# Mutating a minibinder against a DUF1566 protein

The target is a DUF1566 domain-containing protein from Celeribacter baekdonensis, possibly a single domain of it.

Target sequence: MTDQTSGLVWQRCAVGMEWAANESRCIGEPEGLDLNAAHDAAANAAGGWRVPTGAELETLLFDTCEGPKIDSTAFPNISSSDFGDGANFWTSTEAMPGMFYYFEFMHGYVDMHSPGFTLSALLVRDQ

Starting binder sequence: SYFSEEERKEKAEELLEEVKRKFPGKKFDPEKLKKRFEKFLEGKDDDEEYSQLQEAVEENGLN

In silico complex, binder last:
Amino acid sequence: MTDQTSGLVWQRCAVGMEWAANESRCIGEPEGLDLNAAHDAAANAAGGWRVPTGAELETLLFDTCEGPKIDSTAFPNISSSDFGDGANFWTSTEAMPGMFYYFEFMHGYVDMHSPGFTLSALLVRDQ
Amino acid sequence: SYFSEEERKEKAEELLEEVKRKFPGKKFDPEKLKKRFEKFLEGKDDDEEYSQLQEAVEENGLN
């Protein structure tokens, strides 16, 4: 999915899920990844995919949405879970040495954790 | 840990100001972040916020 404002290209599904064009949604379950595994998944995806920076992922977060705090047309189901557990997404931005930001999209929270913690990943690339 | 309790609290407040500066208007839980960061600075990375029994079912990343 291309964001015309930023010129970035986003995968529509969390790592571990697959886009089902005939249903216009993601199927499967998000893979639980620590930060190194998220970077590895991006490298293995071929095509220049990477874990987004905090600034980049923040652009997808919209406080005004009633459900998940993300554009549901572009991202119909950001996670398989209805409640917070599956909607936590890594960024590559270090908040303090050894602590990296992540976003929780069900409620619109920014948070942080050490990189050994397992979260979901949504990948991005340049055009 | 190499920081006193007072130093850890000061650094945690700096972290909260950094979060506000970096992501203005975004929601976060300041007490949760402070406690998690203070434990990190103390040399503890205690990530159980809910149930300690659930660590056994955690997805294996770097663990």
């Amino acid at each position: 999915m291309t964001d015309q404002t930023s010129g970035l290209v986003w995968q529509r599904c969390a790592v571990g899920m697959e886009w089902a064009a005939n249903e216009s949604r993601c199927i499967g379950e998000p893979e639980g990844l620590d930060l190194n595994a998220a970077h590895d998944a991006a490298a293995n995806a071929a095509g220049g995919w990477r874990v987004p920076t905090g600034a980049e992922l923040e652009t997808l977060l919209f406080d005004t949405c009633e459900g998940p705090k993300i554009d549901s047309t572009a991202f119909p189901n950001i996670s398989s879970s209805d409640f917070g557990d599956g909607a936590n997404f890594w960024t590559s931005t270090e908040a303090m040495p050894g602590m990296f930001y992540y976003f929780e999209f069900m409620h619109g929270y920014v948070d942080m954790h050490s990189p050994g913690f397992t979260l979901s990943a949504l990948l991005v690339r340049d055009q | 840990s190499y920081f006193s309790e007072e130093e850890r609290k000061e650094k945690a407040e700096e972290l909260l100001e950094e979060v506000k500066r970096k992501f203005p208007g975004k929601k976060f839980d300041p007490e949760k972040l402070k406690k998690r960061f203070e434990k990190f600075l103390e040399g503890k990375d205690d990530d159980e916020e809910y149930s300690q029994l659930q660590e056994a079912v955690e997805e294996n990343g770097l663990n």

All structures and binding effects described here are computed rather than measured, and they may be mistaken.

1. The first mutation is L to M at position 33, where the binder's second helix rests on target D111 and M112. The variant is predicted to perform better than the starting binder and becomes the working design. M33 touches the same two residues, while a hydrogen bond from binder D45 to target S114 disappears. The flexible methionine may fit this surface more comfortably than a branched leucine, though the contacts show no clear cause.

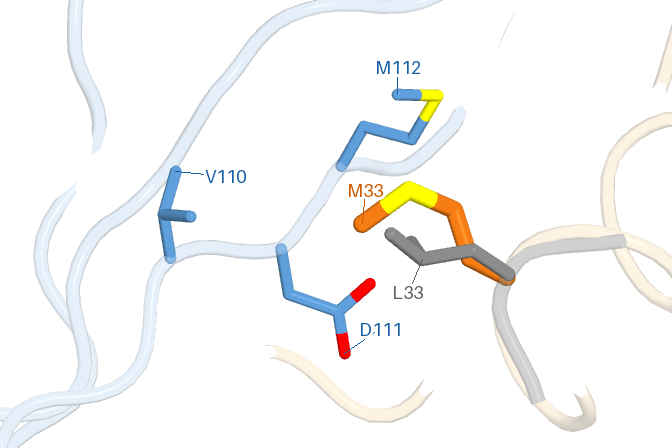
L to M at position 33 beside target V110, D111 and M112, with the old side chain gray, the new one orange and the target's residues blue. These views use one predicted model apiece and draw its polar contacts as dashes; only those that persist from model to model count as bonds in the text.

2. The mutation N to T at position 60 changes a loop residue near the binder's C-terminus that has no stable contact with the target. The substitution is predicted to be about neutral for affinity and is not kept. T60 also stays clear of the target, which probably explains the indifference, although binder F37 picks up a contact with target M112.

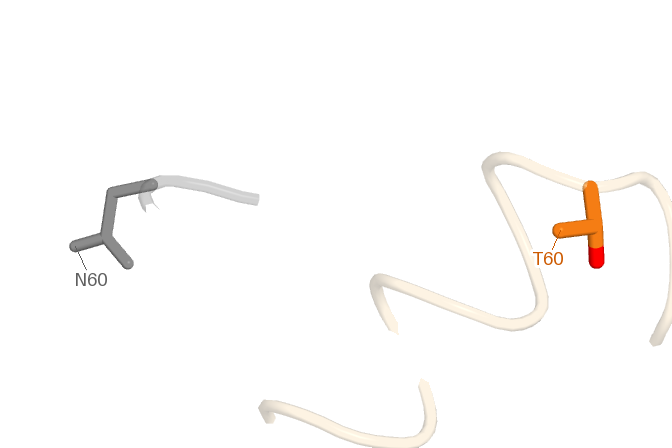
N to T at position 60, with the old binder laid onto the new pose and no target residue near enough to draw.

3. Three mutations come together: E to A at position 18, D to N at position 29 and Q to E at position 52. Binder E18, in the first helix, grazes target Y101; D29, in a loop, grazes target Y109; and Q52, in the third helix, has no steady partner. The variant is expected to gain affinity, and all three are carried forward. N29 now lies against Y109, while A18 and E52 make no lasting contact. The pose shifts: binder R36 gains a hydrogen bond to target H113 and binder F40 reaches target M96, while binder F23 leaves target G54 and E58. No single mutation can be given the credit.

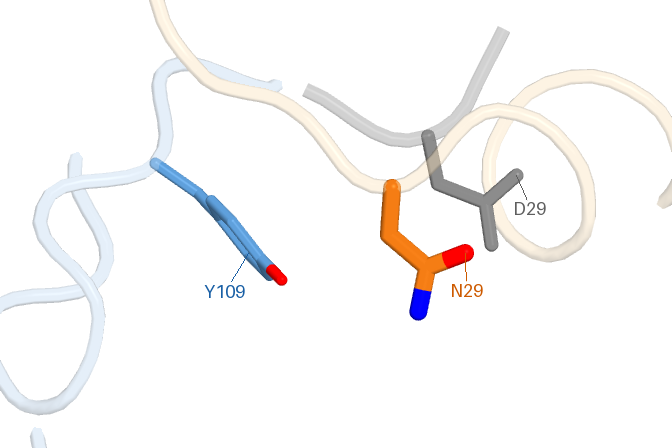
D to N at position 29, with target Y109.

4. This round changes L to R at position 53, a third-helix residue that sits against target M96 and P97. Once the mutation is made, the modelled interaction is severely undermined, so L53 stays. R53 finds no stable partner, the pose moves, and binder F40 loses its hold on target M96. A methionine and a proline offer nothing to compensate a charge, so this patch probably needs a nonpolar side chain.

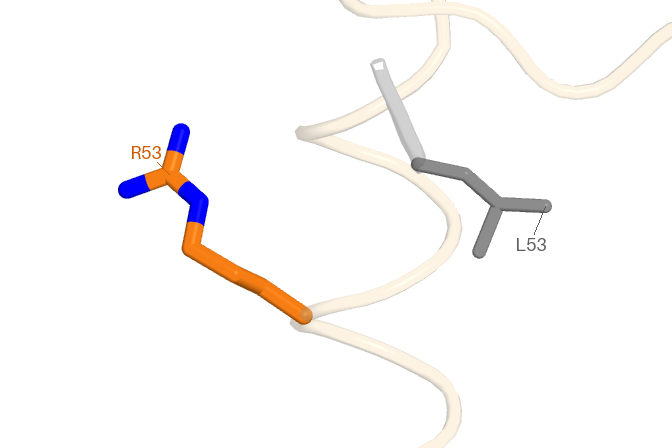
L to R at position 53, with the old binder laid onto the new pose and no target residue within drawing range.

5. The mutation N to T at position 60 returns in a different setting. In the current pose, binder N60 hydrogen-bonds to the backbone of target E94 and A95, touches A95, and bonds through its own backbone to target Y101. With threonine, the binder is predicted to grip the target worse, and the mutation is dropped. T60 keeps only the interactions with A95, probably because its short hydroxyl cannot bridge two backbone groups as the amide does. A substitution that is harmless away from the target can become costly once the position joins the interface.

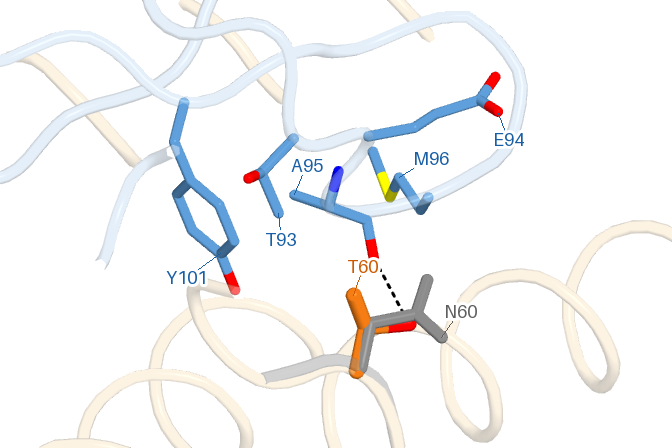
N to T at position 60, with target T93, E94, A95, M96 and Y101.

6. The next mutation is K to L at position 27. This binder loop residue lies against target Y109 and forms a backbone-to-backbone hydrogen bond with target V110. The variant performs far worse than the working design in the prediction and is set aside. No reliable pose emerges, so its contacts cannot be read. Leucine could in principle keep the backbone bond, which suggests that the long, positively charged lysine side chain matters in itself.

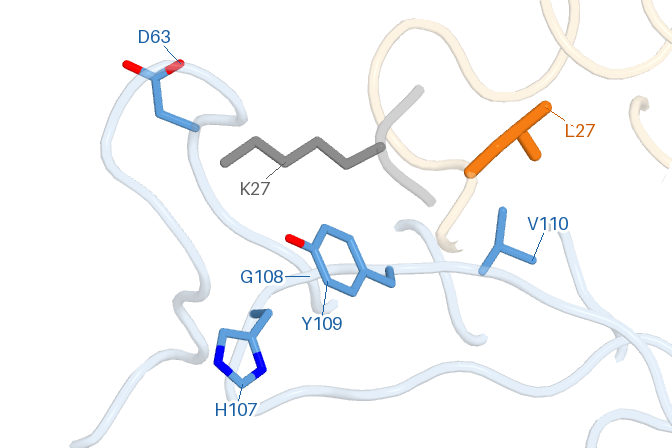
K to L at position 27, with target D63, H107, G108, Y109 and V110.

7. This round combines F to L at position 23, K to F at position 26 and F to H at position 40. In the binder's first loop, F23 touches target Y101 and V110, while K26 touches V110 and forms a salt bridge with target E58. Binder F40, in the second helix, covers target M96, G98 and M99. Together the substitutions sharply reduce predicted affinity, and the set is rejected. L23 keeps both partners, F26 trades the salt bridge for wider packing, and H40 leaves M96 while bonding to the backbone of target P97. Binder L62 also loses its backbone bonds to target G54 and A55. Any of these losses could contribute.

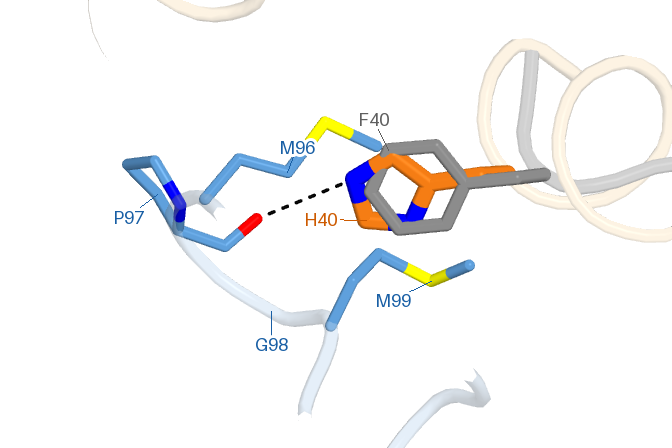
F to H at position 40, with target M96, P97, G98 and M99.

8. Now F to L at position 23 is tested alone, again replacing the ring that touches target Y101 and V110. The variant is expected to gain affinity and becomes the working design. L23 touches only Y101, and the backbone of binder N63 gains a hydrogen bond to target T93. The smaller hydrophobic side chain may leave the binder's tail more room to settle. The loss in round 7 therefore probably came from the other mutations or from the combination.

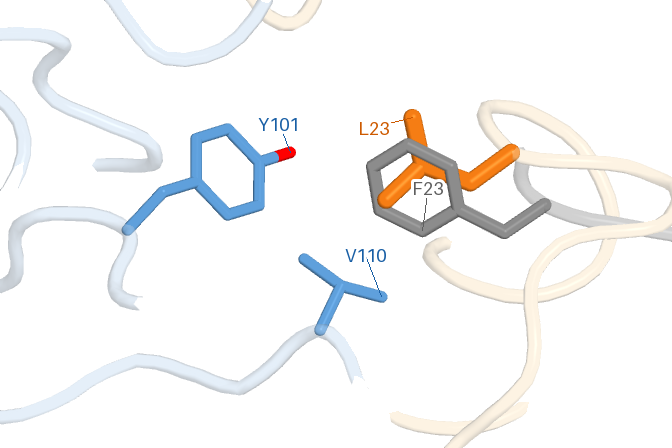
F to L at position 23, with target Y101 and V110.

9. The mutation K to E at position 27 reverses the charge of the binder residue that meets target Y109 and V110. Once it is made, the computed interaction is greatly weakened, and K27 is retained. As with leucine, the binder has no dependable pose. Both replacements remove a positive charge in the neighborhood of target E58 and D63, so lysine may supply a useful attraction even without a salt bridge.

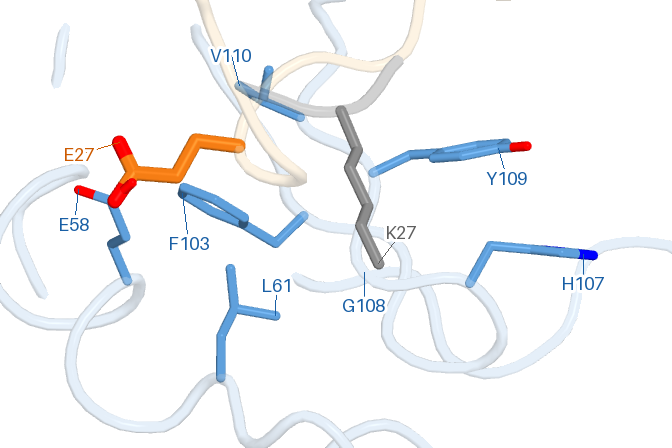
K to E at position 27, with the variant laid onto the earlier design's pose, near target E58, Y109 and V110.

10. This round changes R to I at position 36, in the second helix. Binder R36 rests on target M99 and H113, forms a salt bridge with D111, and hydrogen-bonds to Y102, H113 and the backbone of M112. With isoleucine, the binder is predicted to grip the target much worse, and the mutation is discarded. I36 keeps only the contact with M99. Binder K32 steps in to bond with target Y102 and D111, but apparently cannot replace arginine, whose guanidinium group serves several partners at once.

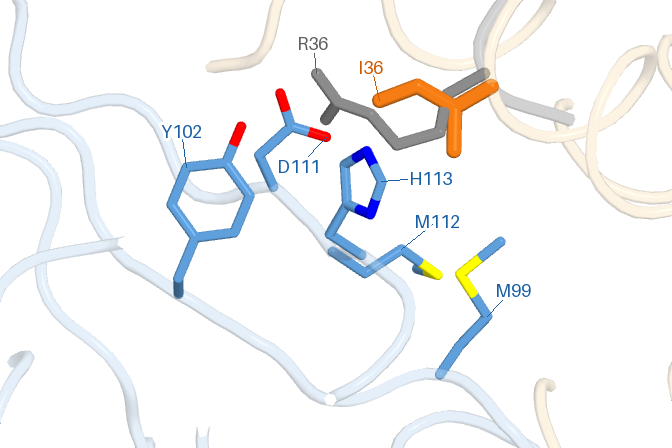
R to I at position 36, with target M99, Y102, D111, M112 and H113.

11. The mutation L to T at position 23 alters the binder residue resting on target Y101. Against the target, the variant is predicted to perform far worse, so leucine remains. T23 touches both Y101 and target V110, and the contacts alone do not explain the loss. Since leucine outperforms both phenylalanine and threonine, the site seems to prefer a fully nonpolar side chain of medium size.

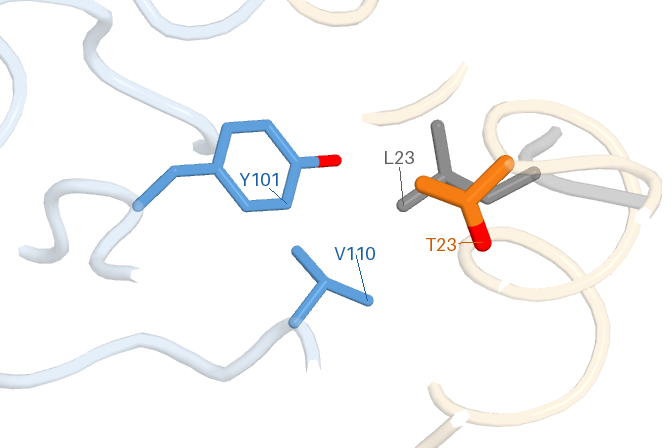
L to T at position 23, with target Y101 and V110.

12. The mutations here are R to Y at position 36, N to D at position 60 and L to A at position 62. Binder R36 holds the polar network around target D111, and N60 bonds to the backbone of target E94 and A95. Binder L62, in the tail, nestles against target G54, A55, Y101 and F103, with backbone bonds to G54, A55 and T93. The substitutions greatly reduce predicted affinity, and none is kept. The variant has no trustworthy pose. Losing arginine could be enough, given round 10, but the three effects cannot be separated.

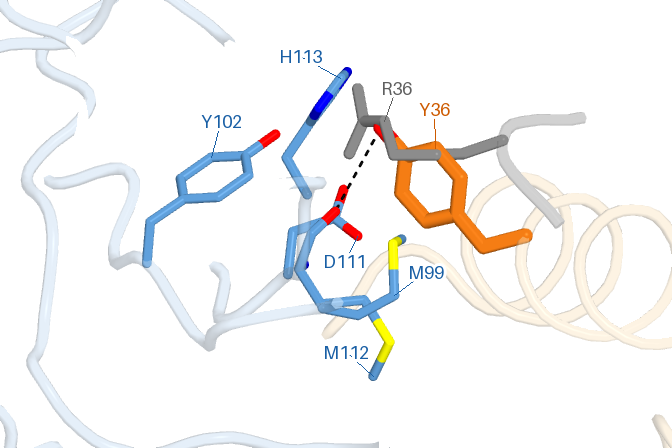
R to Y at position 36, with target M99, Y102, D111, M112 and H113.

13. The mutation F to Y at position 40 adds a hydroxyl to the binder ring that covers target M96, G98 and M99. The variant is expected to lose a great deal of affinity and is not adopted. Y40 hydrogen-bonds to the backbone of target P97 but leaves G98, and binder L53 loses contact with target M96. Histidine made a bond to the same backbone in round 7, and it may come at the expense of close nonpolar packing.

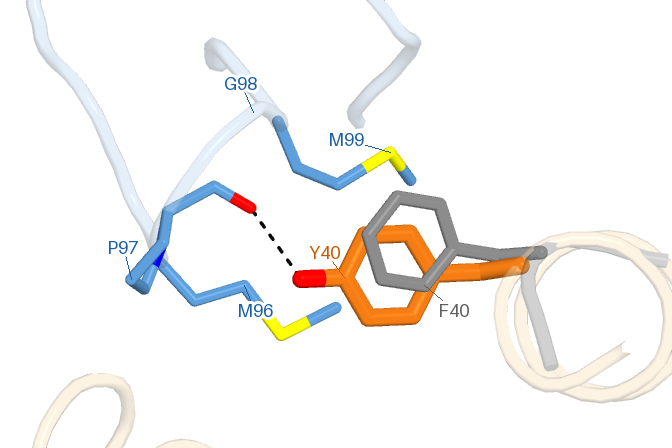
F to Y at position 40, with target M96, P97, G98 and M99.

14. This round brings E to Y at position 10, F to M at position 40 and N to E at position 60. Binder E10, in the first helix, has no steady partner; F40 covers target M96, G98 and M99; and N60 bonds to the backbone of target E94 and A95. Once these are made, the modelled interaction is undermined, and the working design stands. Y10 and E60 make no stable contact, and M40 misses G98. The lost backbone bonds and the missing flat ring are both plausible causes.

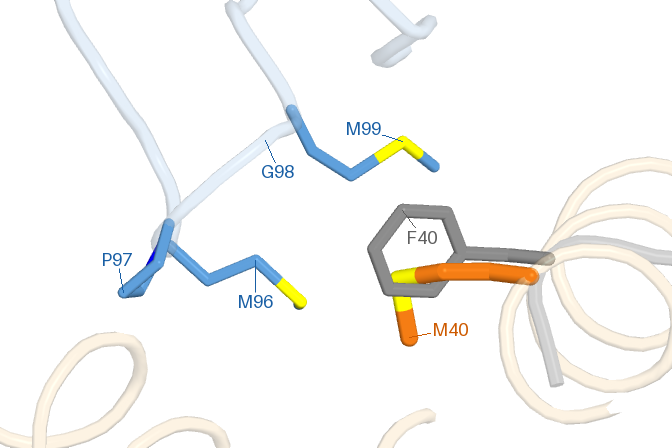
F to M at position 40, with target M96, P97, G98 and M99.

15. Two reversions, L to F at position 23 and N to D at position 29, accompany G to I at position 61. Binder L23 touches target Y101, N29 touches target Y109, and G61, in the tail, just brushes target T93 and Y101. With these mutations, the binder is predicted to grip the target far worse, and all are rejected. No convincing pose is found. Phenylalanine is already known to be less favored at position 23, but this round cannot apportion the loss.

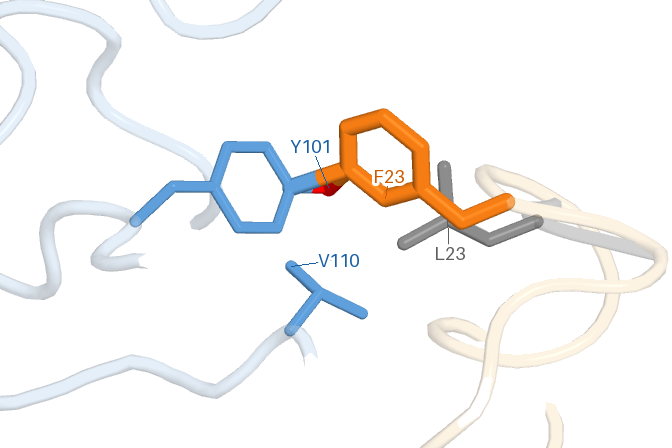
L to F at position 23, with target Y101 and V110.

16. Next, G to I at position 61 is made by itself, at the binder residue that skims target T93 and Y101. The variant performs far worse than the working design in the prediction, so glycine stays. I61 makes no lasting contact, binder L62 loses its backbone bond to target G54, and binder L23 leaves Y101. Glycine probably permits a bend in the tail that a β-branched residue resists. This mutation could by itself account for round 15.

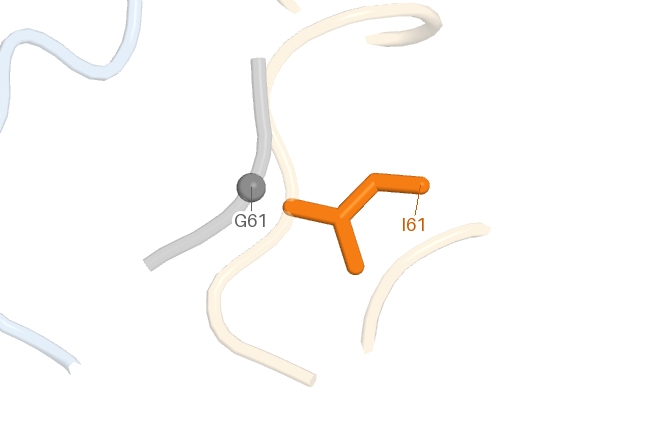
G to I at position 61, with no target residue close enough to show.

17. The mutation A to G at position 56 removes a methyl group by which the binder's third helix touches target M96. The substitution strongly reduces predicted affinity and is dropped. No well-defined pose remains. Glycine both gives up the nonpolar contact and tends to destabilize helices, and either effect could be responsible.

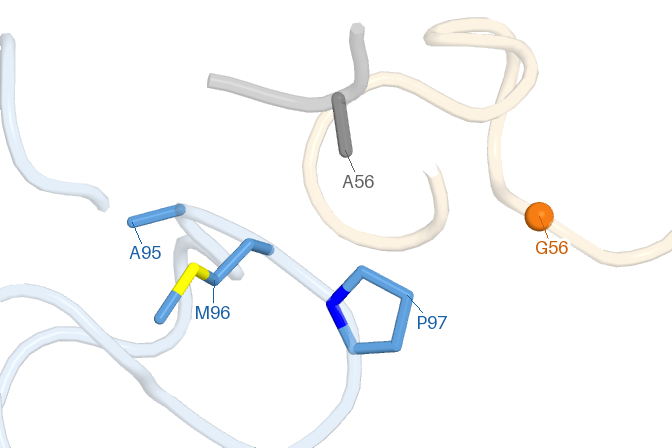
A to G at position 56, with the variant laid onto the earlier design's pose, beside target A95, M96 and P97.

18. This round changes E to K at position 55, a third-helix residue without a steady target contact. The variant is expected to gain affinity and becomes the working design. K55 has no steady contact either, so direct interactions do not explain the gain. Both proteins carry a net negative charge, and the reversal may ease their long-range repulsion.

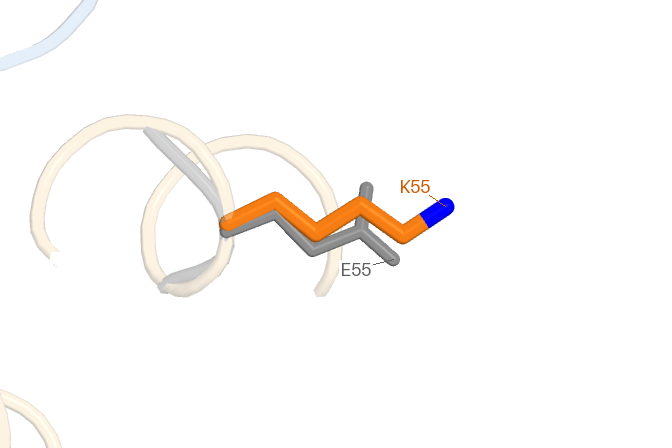
E to K at position 55, with no target residue near enough to draw.

19. The mutation S to N at position 1 alters the binder's N-terminal residue, which has no stable contact with the target. Once it is made, the predicted interaction is weakened, and serine is kept. N1 likewise has no partner, and the contacts offer no explanation.

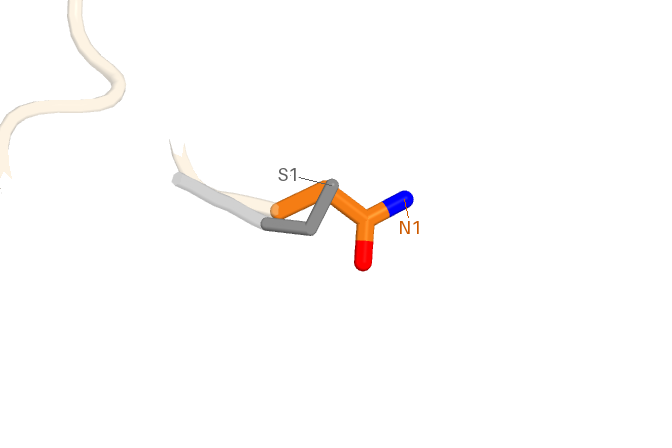
S to N at position 1, with no target residue within drawing range.

The best design overall is the one from round 18, which is predicted to bind far better than the start and has a confidently modelled interface. It carries A18, L23, N29, M33, E52 and K55.

Final binder sequence: SYFSEEERKEKAEELLEAVKRKLPGKKFNPEKMKKRFEKFLEGKDDDEEYSELQKAVEENGLN

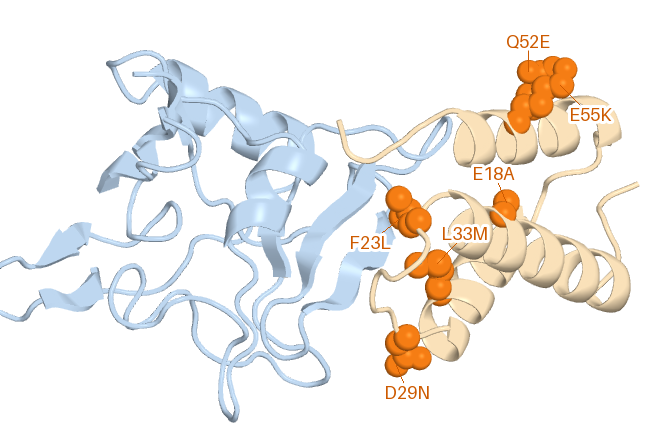
The whole final complex, with the target pale blue, the binder pale orange and the side chains that differ from the start as orange spheres.

The predictions favor a binder that surrounds the target's exposed M96 with nonpolar side chains, here L15, F37, F40, L53, A56 and V57. Within that cluster they prefer an unmodified phenyl ring at position 40, leucine over a charged residue at 53, and alanine over glycine at 56. Next to it, they favor arginine at binder position 36, which pairs with target D111 and hydrogen-bonds to Y102 and the backbone of M112, with methionine alongside at 33.

Along the target strand bearing Y109 and V110, the favored binder loop has lysine at 27, with its backbone bonded to V110. The same loop places K26 against target E58 and N29 against target Y109, though neither is tested alone, and a medium-sized leucine at 23 against target Y101. In the tail, the predictions favor the N60 amide for the backbone of target E94 and A95, and a flexible G61 leading to L62, which fits among target G54, A55, Y101 and F103. Away from the interface, lysine is preferred to glutamate at binder position 55. The changes they disfavor are polar groups in the hydrophobic contacts, loss of the positive side chains at 27 and 36, and a bulky, branched residue in place of the tail's glycine.